# A helical minibinder against 4-carboxymuconolactone decarboxylase

The target was 4-carboxymuconolactone decarboxylase from Actinomycetes, possibly a single domain of it. Its site was mostly helical, with a hydrophobic patch beside charged and polar side chains.

Target sequence: MLPGVLPDGDVDFHHGFAPELMDIGVEGVFGRLWSREGLARRDRSLLTLGMLIALGAEEELESHFRIAEQNGLTRGELAEVVYHTTGYVGFPAANSARQAATRAFAKRADEGDTAVT

Starting binder, 72 residues: HRKLTREELLDLAQALDMMYTFLKYNEGSEIGPEIARYFIRRFSGDPNMSVAELMKAMKNMRDYILDILDAQ

Computed backbone of the complex, before any changes:
Amino acid sequence: MLPGVLPDGDVDFHHGFAPELMDIGVEGVFGRLWSREGLARRDRSLLTLGMLIALGAEEELESHFRIAEQNGLTRGELAEVVYHTTGYVGFPAANSARQAATRAFAKRADEGDTAVT
Amino acid sequence: HRKLTREELLDLAQALDMMYTFLKYNEGSEIGPEIARYFIRRFSGDPNMSVAELMKAMKNMRDYILDILDAQ
């Protein structure tokens, strides 16, 4: 638990109007957003995947495909996300997402132990 | 040395993932470097840690937690 503010007076975010903005962002965004009741974790993962696909964020997609499974999305549903987003972000971005998912799911199996298959 | 529940582990991985992603995609903005220094001061035991080292530590910790969750 690390409450507090930046030391030594170099706190650019605590000046002027709405000085608590950074504190709210850190504690609200990174510690509490995922646990808010108004949207289920699985739906938050769907939203997050859509944003990451549009950004072309392959590294982050790789990690979030794994998080989405932990939040209850099936691999069949995740495939549908890739298909659906093709219509909005275009085929190159959707294909990059497919490749990230392929790596995420293959890497987990391989890292469990030496590949046995 | 308290064991974290599956939900607590997932919450931590999600927070680390969001923090890493935010810093990566705001790296060129005015606010990104200041947010990174705020994180280093608040959450790091090493006040001289670079932004790059912070981001690598977040990513590595996230991936480690995900490996734990996948093994369950």

Binder helix 1 ran from target R41 and Q70, past target F30 and W34, to the target's acidic pair E59 and E60. Helix 2 lay against target V26, and helix 3 reached target R66. All structures and outcomes here were predicted by computation, and none was tested by experiment. Each variant was compared with the reference, the best design up to that point.

## Helix 2 and the polar contacts of helix 1

The first variant combined R to A at position 6, F to S at position 39 and R to Y at position 41, and ranked level with the start. The binder shifted, losing hydrogen bonds from R6 to target Q70 and from Q14 to target R41, along with the packing of F39 against target V26 and F30. These contacts appeared dispensable in this combination.

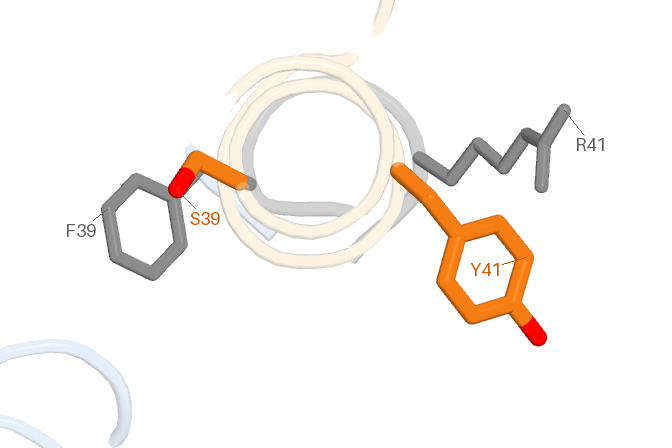
R to Y at position 41 and F to S at position 39, with old side chains gray and new ones orange; target residues, blue in close-ups, were too distant to draw. Dashes in these pictures mark polar contacts in a single prediction; the discussion ignores those that don't recur across predictions.

Replacing I with M at position 31 left the ranking essentially unchanged. Neither side chain held a contact with the target, although the binder moved and its Q14 again lost the hydrogen bond to target R41.

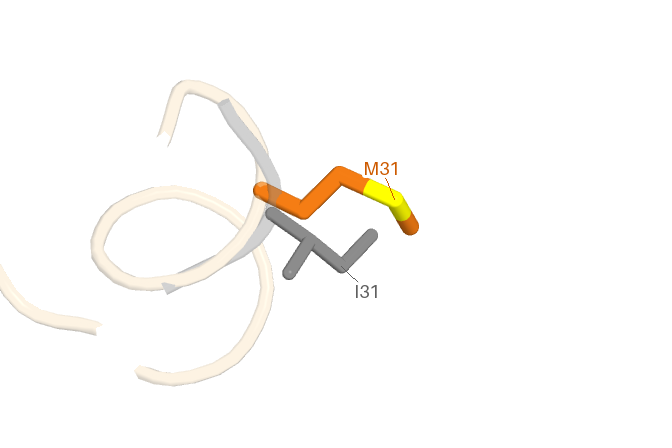
I to M at position 31, with no target residue nearby.

D to Q at position 17, E to R at position 34 and R to F at position 42 were together predicted to impair binding. Binder D17 had hydrogen-bonded to target S63, and binder R42 had rested against target P3. The variant could not be placed reliably, so the cause remained unclear.

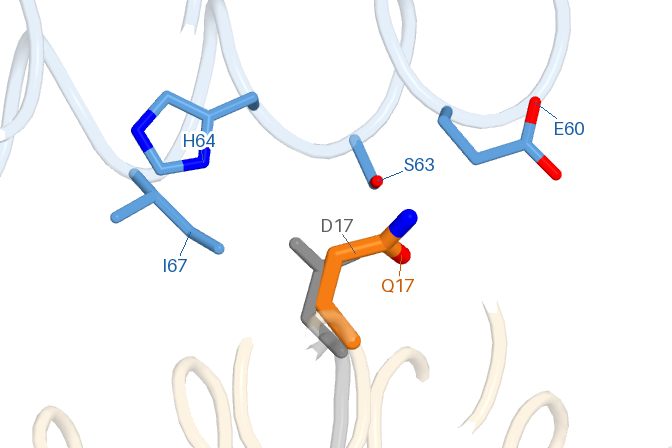
D to Q at position 17, overlaid on the earlier pose beside target E60, S63, H64 and I67.

With E to D at position 7, Q to Y at position 14 and Y to N at position 38, the design ranked lower. In the reference, binder E7 and Q14 both engaged target R41, while binder Y38 covered target M22 and V26. Tyrosine may have been too bulky at position 14, but the new arrangement was too uncertain to tell.

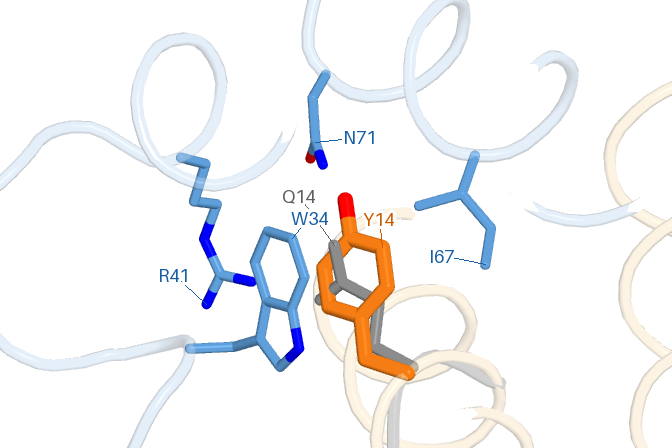
Q to Y at position 14, overlaid on the earlier pose beside target W34, R41, I67 and N71.

Q to E at position 14, I to M at position 31 and E to K at position 34 were predicted to improve binding, and this variant became the reference. Binder E14 kept the packing against target W34 and I67 and the hydrogen bond to target N71, while forming a salt bridge with target R41. Glutamate adds a complementary charge with almost no change in shape, making it the likeliest contributor, since the other two positions made no lasting contact. It was not tested alone, however, and a shift also brought binder F43 against target L21 and I24.

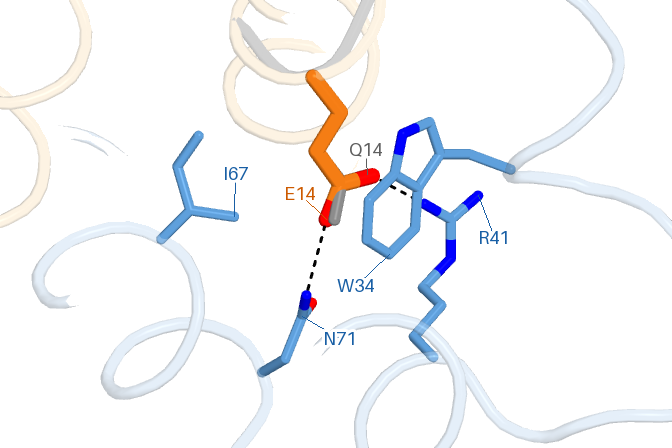
Q to E at position 14, among target W34, R41, I67 and N71.

## The hydrophobic patch and its surroundings

A variant carrying A to L at position 15, F to D at position 39 and I to V at position 68 ranked lower. Binder L15 reached target F30 and W34, but position 39 gave up its packing against target I24 and only grazed target F30. Placing a carboxylate beside this nonpolar surface may have cost more than the leucine offered.

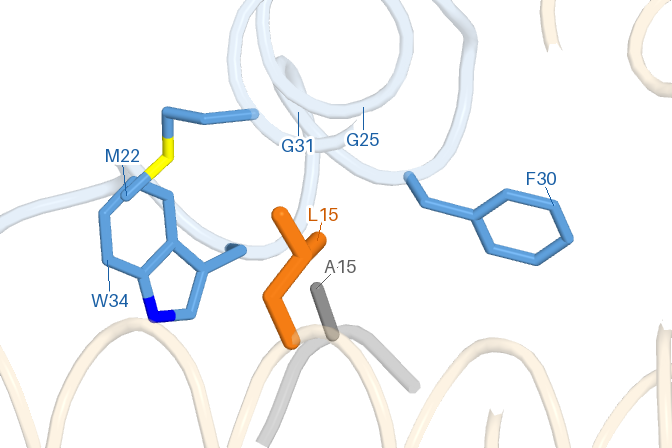
A to L at position 15, near target G25, F30 and W34.

E to Q at position 14, Y to R at position 25 and I to A at position 65 were jointly predicted to impair binding. The salt bridge to target R41 disappeared, consistent with a need for charge at position 14. Other changes could also have mattered: binder position 25 traded target A57 and E60 for target L55, and binder F22 left target F30.

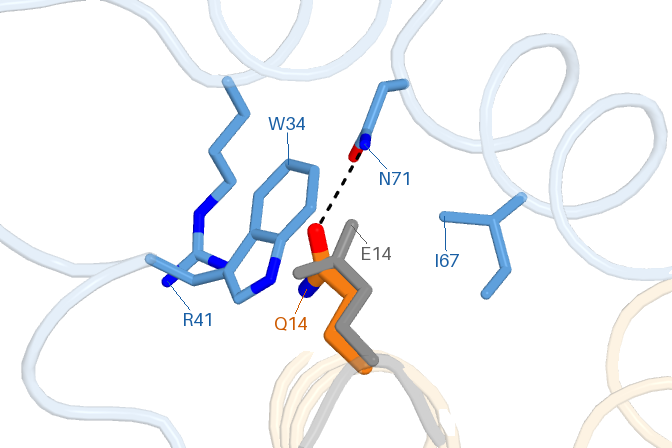
E to Q at position 14, with target W34, R41, I67 and N71.

Combining L to I at position 10, D to A at position 17 and M to A at position 18 lowered the ranking. Binder M18 had spanned target F30, L33 and W34, whereas alanine reached only the first, plausibly leaving the patch underfilled. Binder position 17 also lost its hydrogen bonds to target S63 and H64, while position 10 stayed against target Q70.

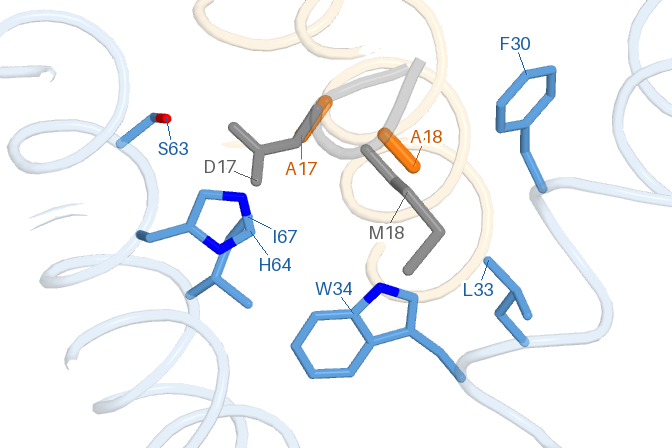
D to A at position 17 and M to A at position 18, facing target F30, L33, W34, S63, H64 and I67.

The variant with F to R at position 43, D to W at position 63 and D to E at position 70 ranked below the reference. Binder W63 gained packing against target E62, S63 and R66, but position 43 largely lost target A18, L21 and I24. Binder E70 kept the salt bridge to target R66, lost the hydrogen bond to target Q70 and approached target E69. Both lost packing and charge repulsion were possible causes.

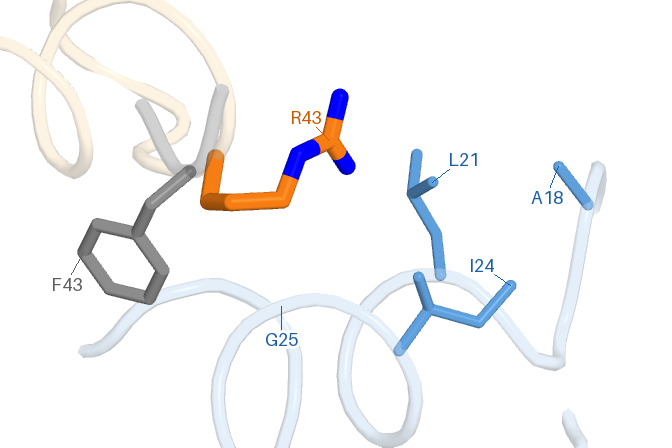
F to R at position 43, beside target A18, L21, I24 and G25.

K to E at position 56 made no appreciable difference to predicted binding. Neither residue engaged the target, and new packing elsewhere, against target V26 and F30, brought no evident benefit.

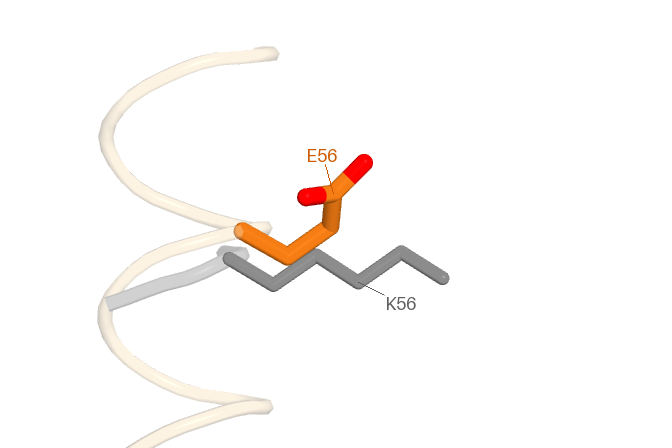
K to E at position 56, with no target residue in range.

## The surface around target E60 and H64

With D to A at position 17, Y to R at position 25 and Y to R at position 64, the variant ranked higher and became the reference. Binder A17 rested against target H64 in place of the aspartate's hydrogen bonds, binder R25 lay against target L55, and binder R64 only brushed target G9. A more positive binder may have suited the acidic surface nearby, though no single replacement could be credited. Both A17 and R25 had appeared in lower-ranked variants, suggesting that the accompanying replacements mattered.

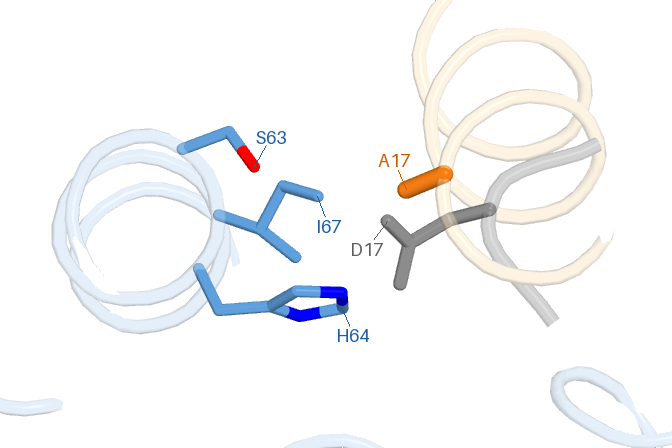
D to A at position 17, next to target S63, H64 and I67.

T to S at position 21 was predicted to improve binding and was carried forward. Threonine had packed against target E60, whereas serine hydrogen-bonded to it. The binder shifted, its R25 gaining a salt bridge to target E60 as its K24 lost those to target E59 and E60. Removing a methyl group may have let the hydroxyl and the arginine engage the same carboxylate.

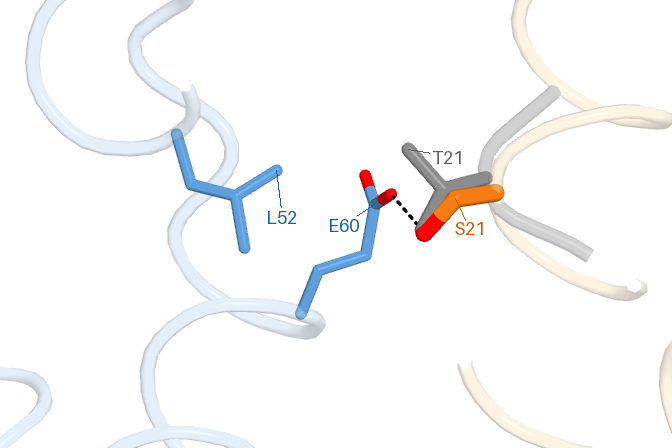
T to S at position 21, with target L52 and E60.

R to N at position 2, R to F at position 25 and F to Y at position 43 gave a lower-ranked design. Binder F25 packed against target L52, L55, A57 and E60, but target E60 lost both the arginine's salt bridge and the hydrogen bond from binder S21. The other two positions made no persistent contact, so the added packing apparently failed to compensate for these polar bonds.

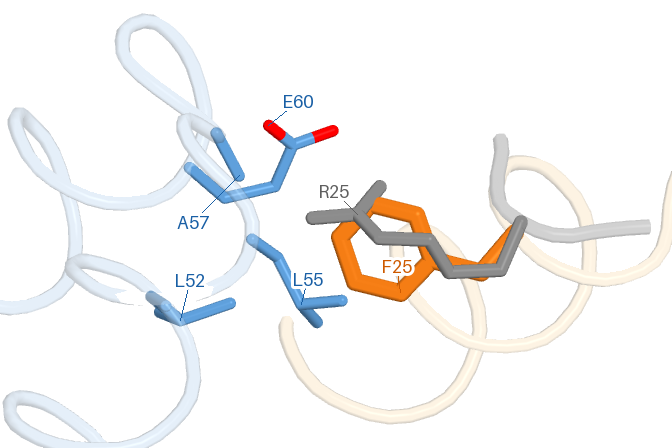
R to F at position 25, among target L52, L55, A57 and E60.

The combination of R to E at position 25, F to Y at position 43 and I to V at position 65 ranked far lower. Binder E25 put a negative charge beside target E60, and the hydrogen bond from binder S21 vanished again. Turning attraction into repulsion probably contributed, although binder D70 also lost its salt bridge to target R108. Binder Y43 gained contact with target L21.

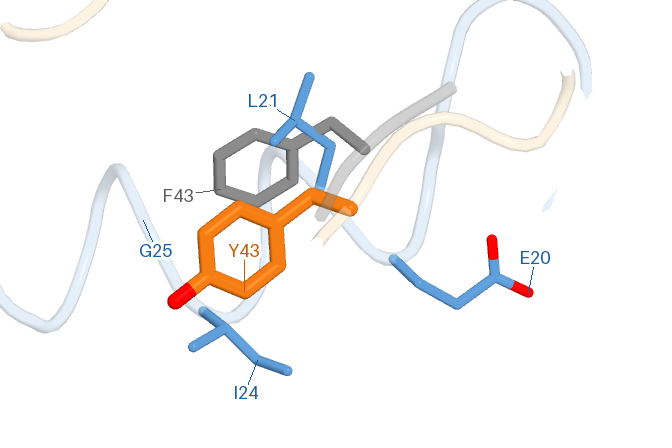
F to Y at position 43, near target E20, L21, I24 and G25.

## Contacts near target F30 and Q70

Predicted binding held about steady with H to N at position 1, M to L at position 18 and R to M at position 42. Binder L18 covered target F30 and L33 as methionine had, suggesting that another sizeable aliphatic residue could serve. The other two positions were not engaged, and binder D70 lost its salt bridge to target R108 without an obvious penalty.

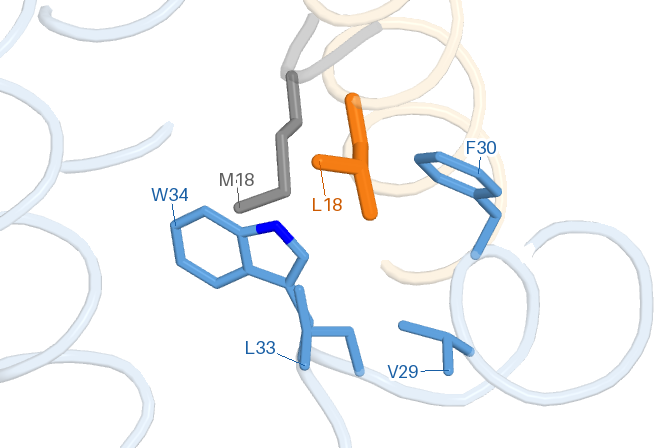
M to L at position 18, facing target V29, F30, L33 and W34.

L to K at position 10, F to V at position 22 and D to V at position 70 were predicted to impair binding. Binder K10 still met target Q70 and added a hydrogen bond to its backbone, but the shorter V22 no longer reached target F30. Binder V70 could not retain the salt bridges to target R66 and R108 or the hydrogen bond to target Q70. Either valine could have explained the decline.

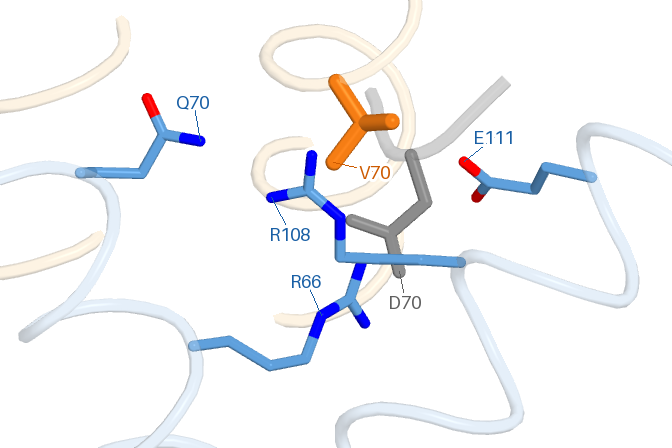
D to V at position 70, with target R66, Q70, R108 and E111.

A variant with L to I at position 10, A to S at position 15 and I to A at position 65 ranked alongside the reference. Binder I10 preserved the packing against target Q70, and the other two positions had little or no contact to lose. This suggested that I10 and A65 had not driven the earlier declines.

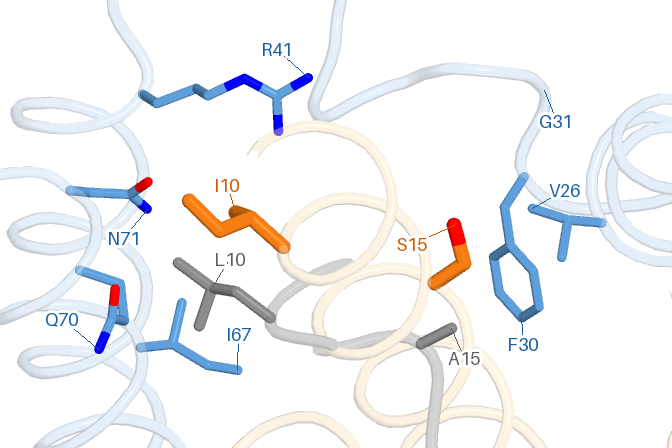
L to I at position 10 and A to S at position 15, near target F30, G31, R41 and Q70.

Y to R at position 38 left the ranking about the same, and the reference was kept. Position 38 lost its contact with target V26 and binder F39 came away from target F30, again suggesting that helix 2 packing contributed little.

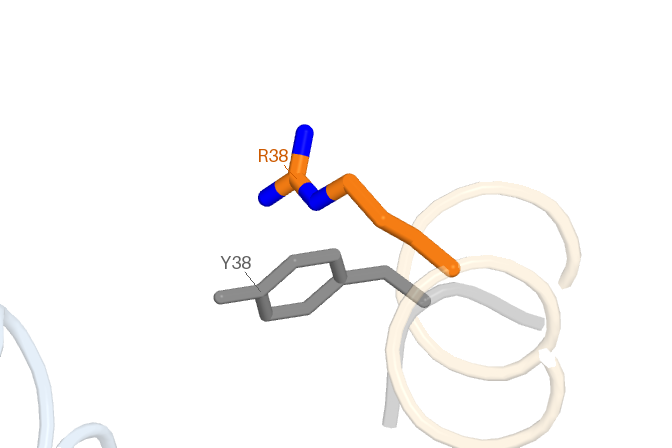
Y to R at position 38, with no target residue close enough to show.

## The whole interface

The best design was the variant that introduced S21, and it ranked far higher than the start. It also carried E14, M31, K34, A17, R25 and R64 from the earlier replacements.

Final sequence: HRKLTREELLDLAEALAMMYSFLKRNEGSEMGPKIARYFIRRFSGDPNMSVAELMKAMKNMRDRILDILDAQ

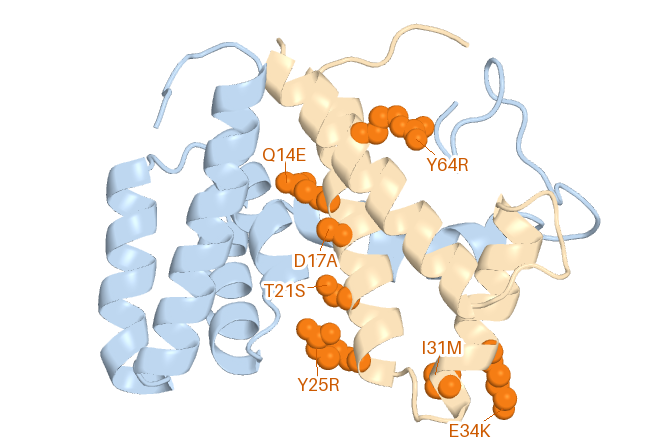
The final complex, with the target pale blue, the binder pale orange and side chains differing from the start as orange spheres.

The predictions favored a binder whose first helix placed a hydrophobic middle between two charged anchors. At one end, binder D11 and E14 paired with target R41. At the other, a small hydroxyl residue at position 21 and an arginine at position 25 shared target E60, with serine the only gain isolated by a single replacement. Between them, large nonpolar residues at positions 18, 19 and 22 covered target F30, and alanine sufficed at position 17. On helix 3, binder D67 and D70 paired with target R66 and binder L66 packed alongside, although positions 11, 19, 66 and 67 were never varied.

The predictions disfavored an acid at position 25 most strongly. They also argued against tyrosine or loss of charge at position 14, small side chains at positions 18 and 22, replacement of the aspartate at position 70, and charges at positions 39 and 43 where these faced nonpolar surface. Each of these cautions rested on variants with several replacements.